Biochemist: A phenylalanine on one of the target's helices sits among several antibody side chains, with a lysine close by. The target is acyl carrier protein from Colwellia, or possibly one domain of it: MLVKQTIINFIQEKTHSNDIDLEMSLFASIKSFDFMMLMLDLEQKFNIALPLEEAFELSTHNICQFITWVEKHAN

The starting antibody Fv is: VH: EVQLVESGGSVVQPGRALRLSCAASGITYDYYFLYWVRQAPGKGLEWLGYIFSLRNITYYADSVKGRFTISRDNSKNTLYLQMNSLRIEDTAVYYCAKEEARDDDDSSDNFVWGQGTTVTVSS VL: QSVLTQPRSVSGSPGQSVTISCTGTSSDVGNLLFVSWYQQHPGKAPKFMIYDDSKRPSGVPDRFSGSKSGNTASLIISGLQAEDEADYYCSSEIDLFTWVFGGGTQLTVL

Structural biologist: That phenylalanine is F33, and the lysine is K31. Every structure and binding effect here is computed, not measured. H: and L: mark the antibody's heavy and light chains, numbered sequentially, and unprefixed residues are the target's. Each round modifies the best design so far, the template.

Biochemist: Start with H:Y29F, in CDR-H1. True or false: the variant and the template bind about equally?

Structural biologist: True, as predicted. The tyrosine only grazes F33 and M37, and phenylalanine makes no lasting contact, so the hydroxyl seems to contribute little.

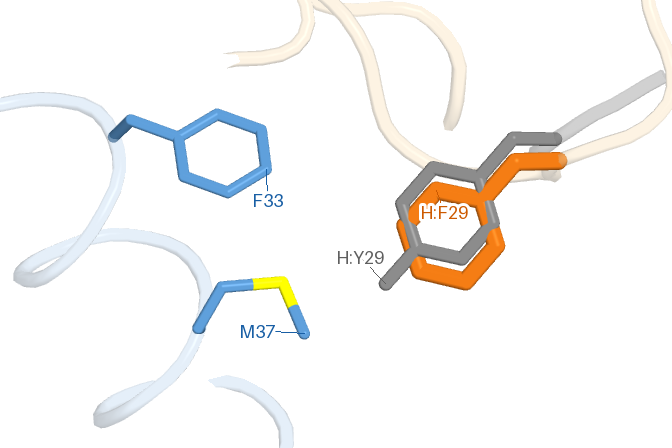
H:Y29F near F33 and M37, with the old side chain gray, the new one orange and the target's residues blue. These views use one predicted model apiece and draw its polar contacts as dashes; a bond that most other predictions lack is treated as absent in the text.

Biochemist: Would H:R55K, in CDR-H2, mature affinity?

Structural biologist: No, predicted affinity stays flat. Lysine keeps the positive charge and the salt bridge to E43, while packing shifts from L52 to L40.

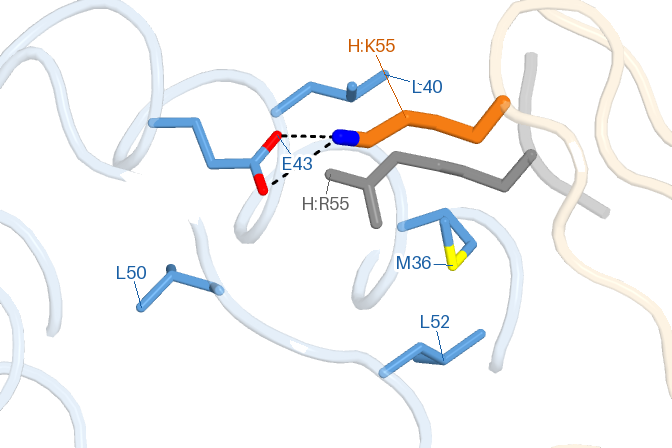
H:R55K with L40, E43 and L52.

Biochemist: Good or bad for binding: L:F34M+L:D52E, in CDR-L1 and CDR-L2?

Structural biologist: Bad, by prediction. The ring lies against I30 and K31, whereas methionine only brushes K31. Glutamate keeps the aspartate's salt bridge to K31 but loses its packing. A looser fit around that lysine may be the cost, though neither change is isolated.

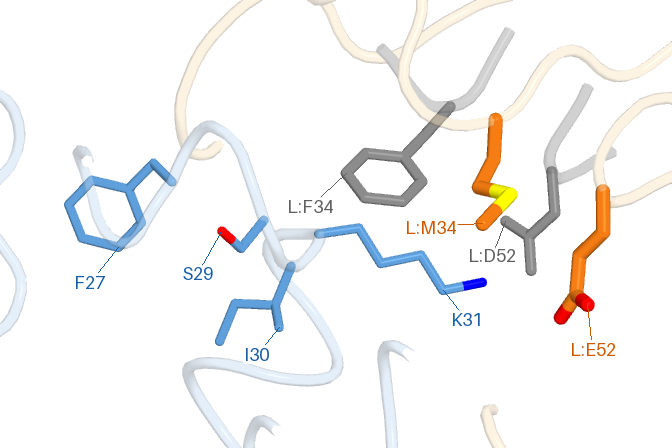
L:F34M+L:D52E beside I30 and K31.

Biochemist: Does H:Y32F, in CDR-H1, bind about as well as the template?

Structural biologist: Yes, in the model. Either ring just skims F33, so this hydroxyl also looks dispensable.

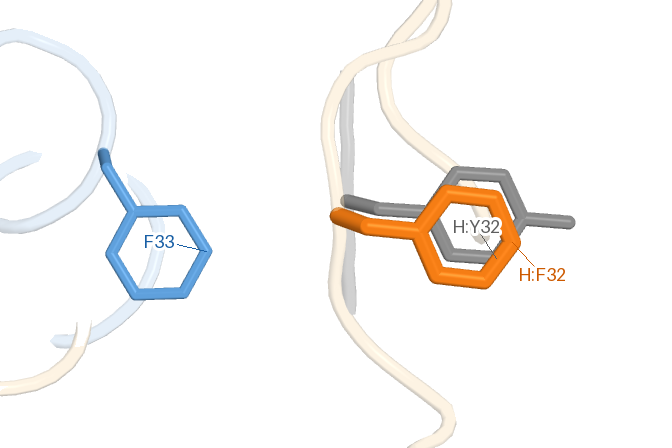
H:Y32F next to F33.

Biochemist: Is L:L96F, in CDR-L3, affinity-maturing?

Structural biologist: No, computed affinity holds level. Leucine contacts F27, S32 and F35, and phenylalanine adds L26, I30, K31 and S59. The broader contact brings no evident gain.

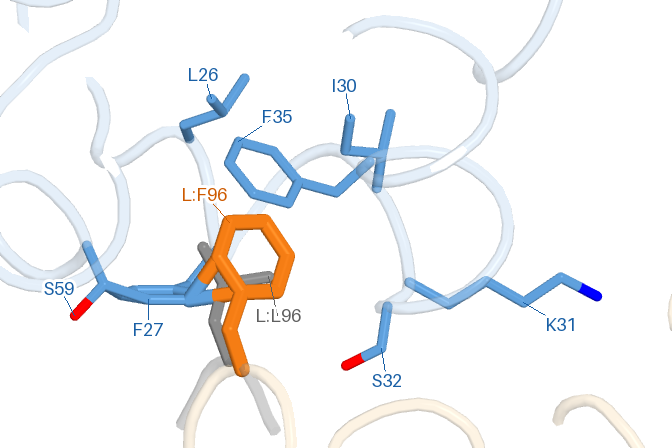
L:L96F among F27, I30, S32 and F35.

Biochemist: Is H:Y59F+H:D103E, in CDR-H2 and CDR-H3, good or bad?

Structural biologist: Neither, the prediction says. H:F59 reaches F56, where tyrosine had no stable contact. H:E103 trades salt bridges with K14 and K31 for a hydrogen bond to the target's H16, and escapes the like charge of D34. Gains and losses may cancel.

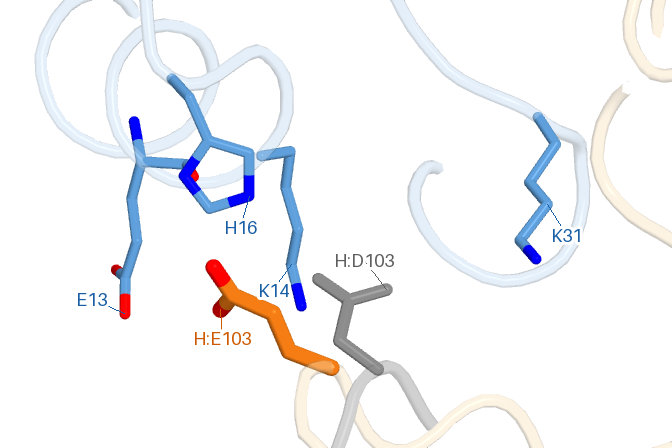
H:D103E with K14, H16 and K31.

Biochemist: H:Y50V, in CDR-H2, binds about like the template. True or false?

Structural biologist: False, it is predicted to bind better and becomes the template. Neither residue holds a contact with the target, so the effect looks indirect. H:F33 now meets M36 and H:Y59 meets F56, while H:I57 leaves M36 and H:D103 parts from K14 and D34. Removing a bulky ring may let its neighbors settle.

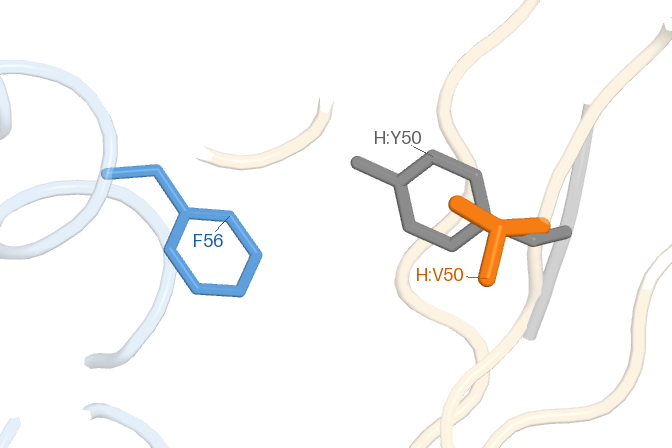
H:Y50V, with the target's F56.

Biochemist: On that template, does H:R55S mature affinity?

Structural biologist: No, the modelled affinity is about the same. Serine gives up the E43 salt bridge and replaces it with nothing, although H:D103 regains K14. The E43 pairing appears optional.

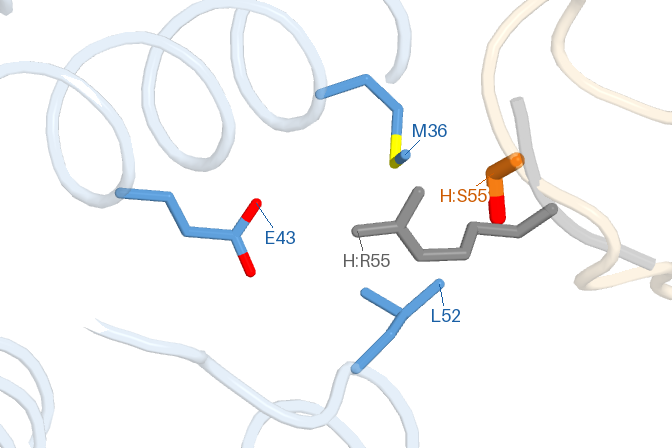
H:R55S near M36, E43 and L52.

Biochemist: Good or bad: H:Y31V, in CDR-H1?

Structural biologist: Neither, as computed. Valine keeps the tyrosine's contacts with M37 and L40 and adds F33, which H:A101 lets go. This greasy patch evidently doesn't require a ring here.

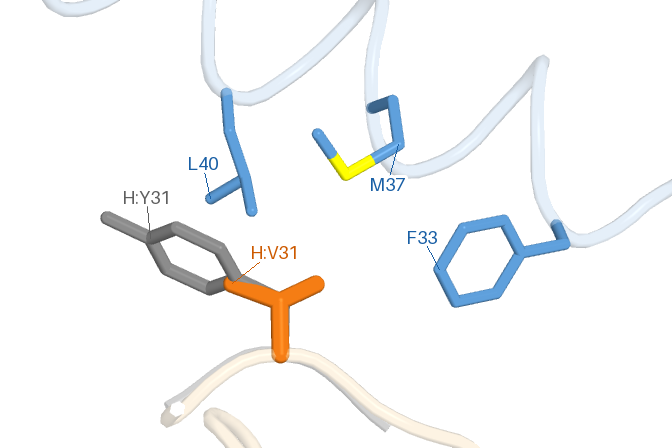
H:Y31V against F33, M37 and L40.

Biochemist: With H:V50 in place, does H:R55K bind about as well as the template?

Structural biologist: Yes, the prediction is a tie. Arginine and lysine both pair with E43, and nothing distinguishes them in outcome.

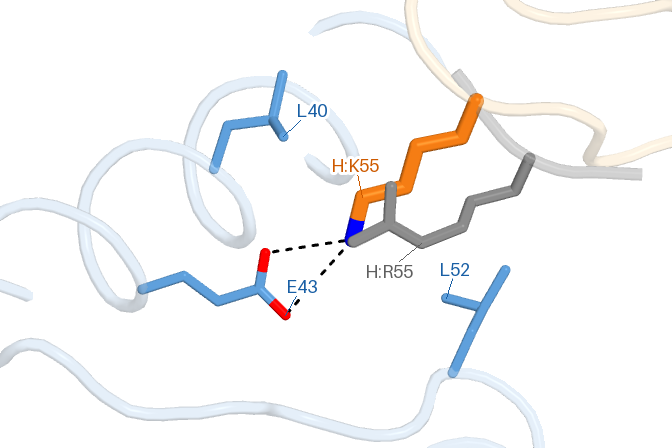
H:R55K beside L40, E43 and L52.

Biochemist: Would L:D95A, in CDR-L3, count as maturing?

Structural biologist: No, expected affinity is flat. Aspartate only brushes F27, S32 and T60, and alanine the first two. A charge at this edge seems to matter little.

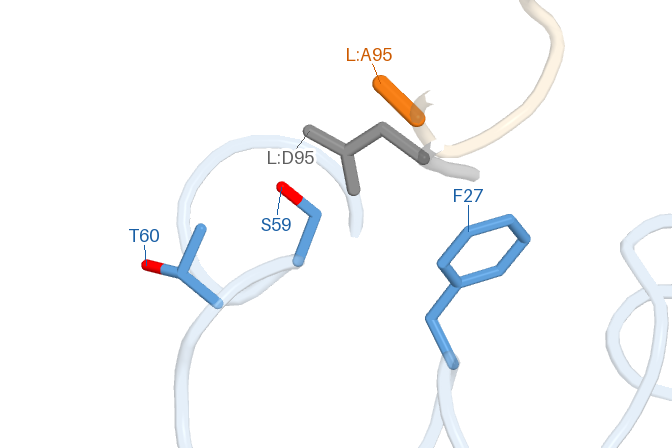
L:D95A near F27, S59 and T60.

Biochemist: Does L:L96V help or hurt?

Structural biologist: Neither, in the model. In this template leucine rests on S32, F35 and S59, while valine reaches only F27. With phenylalanine also neutral, the position appears to tolerate hydrophobic side chains of quite different sizes.

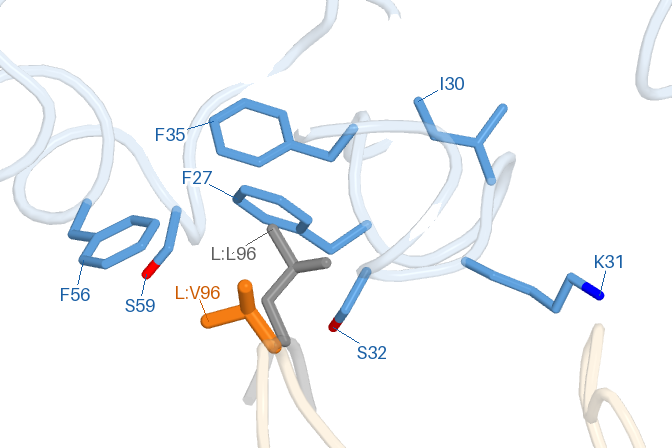
L:L96V with F27, S32, F35 and S59.

Biochemist: True or false: H:Y31L+H:F52I, in CDR-H1 and CDR-H2, binds about like the template?

Structural biologist: False, predicted binding improves, and this is the new template. H:L31 adds F33 and M36 to the tyrosine's M37 and L40. H:I52 keeps M36 but releases L40. Branched aliphatic side chains may fit this helical face better than two rings, but the credit belongs to the pair.

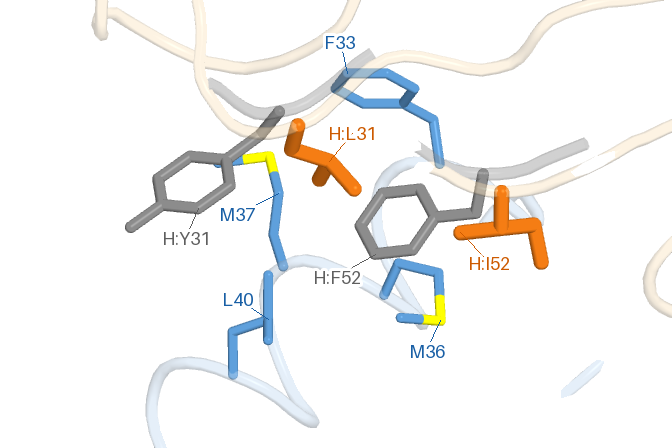
H:Y31L+H:F52I against F33, M36, M37 and L40.

Biochemist: Would H:F33Y+L:D52W, in CDR-H1 and CDR-L2, mature affinity?

Structural biologist: No, it erodes predicted affinity severely. H:Y33 hydrogen bonds to the backbone of S32 and F33 and still touches F33, but loses packing on S32 and M36. Tryptophan lies against K31 without the aspartate's salt bridge, and H:S108 loses its hydrogen bonds to K31 too. Stripping that lysine of polar partners is a plausible cause, but so is a hydroxyl in a nonpolar spot.

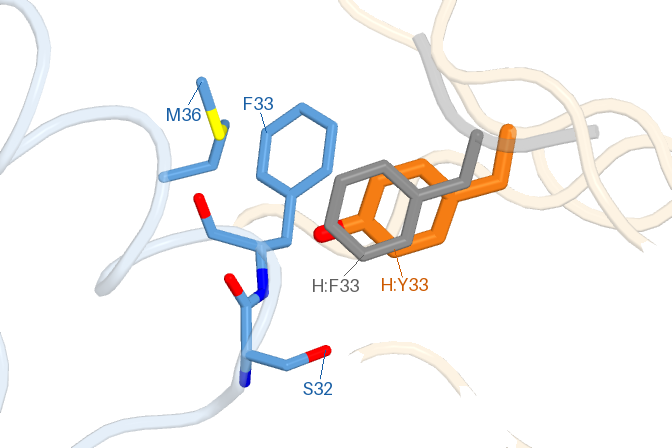
H:F33Y with the target's S32, F33 and M36.

Biochemist: Good or bad: H:I52F+L:F34W?

Structural biologist: Bad, according to the prediction. The restored H:F52 adds L40 to M36, while H:L31 loses M36. Tryptophan covers I30 and K31 as phenylalanine did, and CDR-H3 contacts rearrange. Crowding by larger side chains is possible, but the contacts don't single out either change.

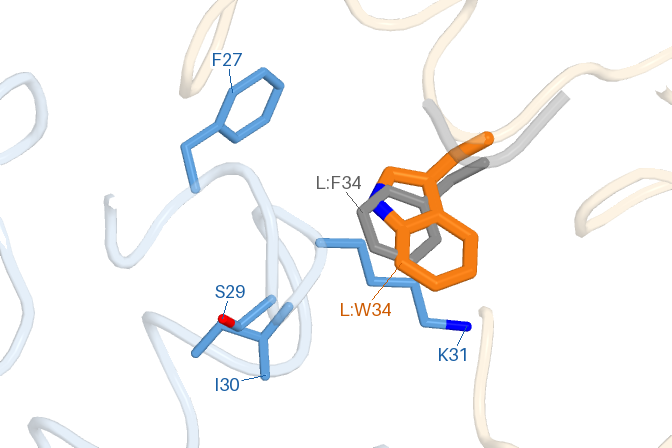
L:F34W beside I30 and K31.

Biochemist: Do H:L31D and the template bind about equally?

Structural biologist: No, the variant is predicted to bind worse. Aspartate stays near M37 and L40 but loses F33 and M36, and H:S108 releases K31. A carboxylate probably suits this nonpolar patch poorly, whereas tyrosine, valine and leucine all offer it hydrocarbon surface.

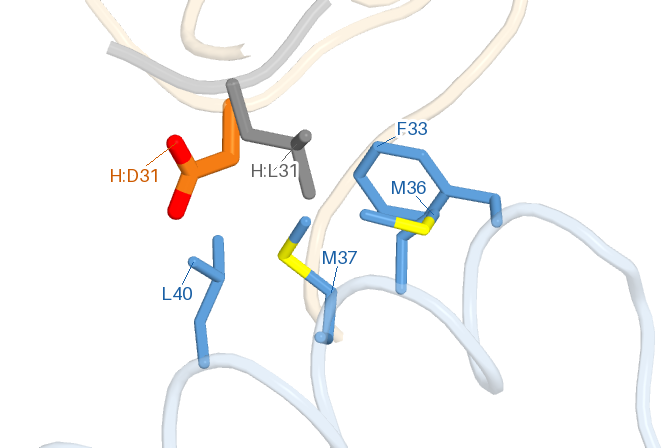
H:L31D facing F33, M36, M37 and L40.

Biochemist: Is H:Y32R a maturing change?

Structural biologist: No, computed affinity falls sharply. Arginine packs against F33, which tyrosine only skimmed, but neighboring H:L31 loses F33, M36 and M37. Since phenylalanine is tolerated here, a ring may hold the loop in the shape H:L31 needs.

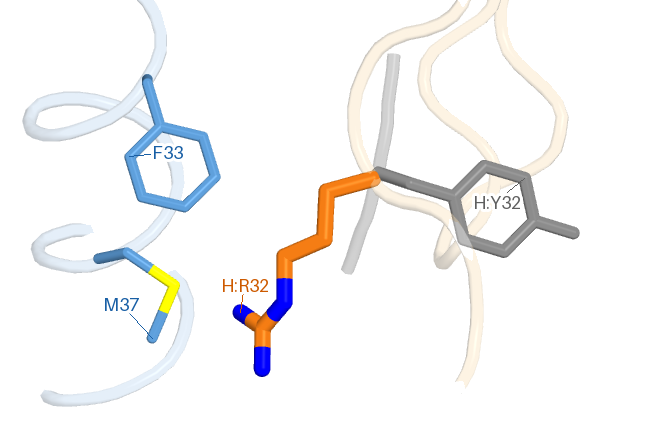
H:Y32R near F33 and M37.

Biochemist: Which design comes out best overall?

Structural biologist: The one carrying H:Y31L+H:Y50V+H:F52I. It is predicted to bind far better than the start, with moderate confidence in the modelled interface. Its sequence is: VH: EVQLVESGGSVVQPGRALRLSCAASGITYDLYFLYWVRQAPGKGLEWLGVIISLRNITYYADSVKGRFTISRDNSKNTLYLQMNSLRIEDTAVYYCAKEEARDDDDSSDNFVWGQGTTVTVSS VL: QSVLTQPRSVSGSPGQSVTISCTGTSSDVGNLLFVSWYQQHPGKAPKFMIYDDSKRPSGVPDRFSGSKSGNTASLIISGLQAEDEADYYCSSEIDLFTWVFGGGTQLTVL

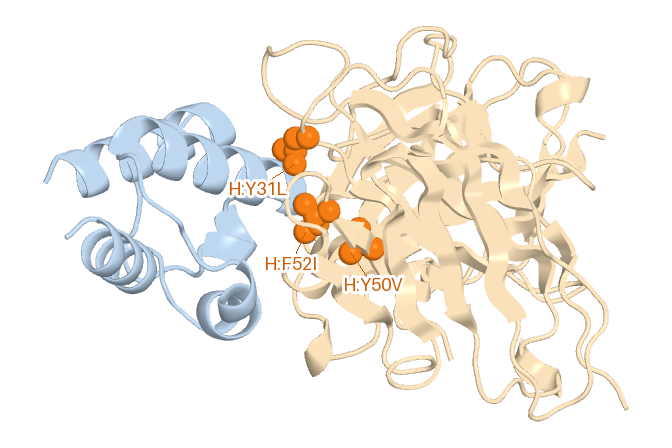
The whole final complex, with the target pale blue, the binder pale orange and side chains that differ from the start as orange spheres.

Biochemist: So what does this target want from a binder?

Structural biologist: The predictions favor nonpolar cover for F33, M36, M37 and L40, supplied by H:L31, H:F33 and H:I52, with a small residue at H:50 and a ring at H:32. K31 is best served by the ring of L:F34, the carboxylate of L:D52 and hydrogen bonds from H:S108. L:E93 and L:F97 hydrogen bond to S32, and L:F97 and L:W99 pack there, though no round varies them.

The changes at H:29, H:55, L:95 and L:96 make little predicted difference, so extra contacts alone are a poor guide. Avoid aspartate at H:31 and arginine at H:32. Be wary of replacing L:F34, L:D52 or H:F33, remembering that those losses all come from paired changes.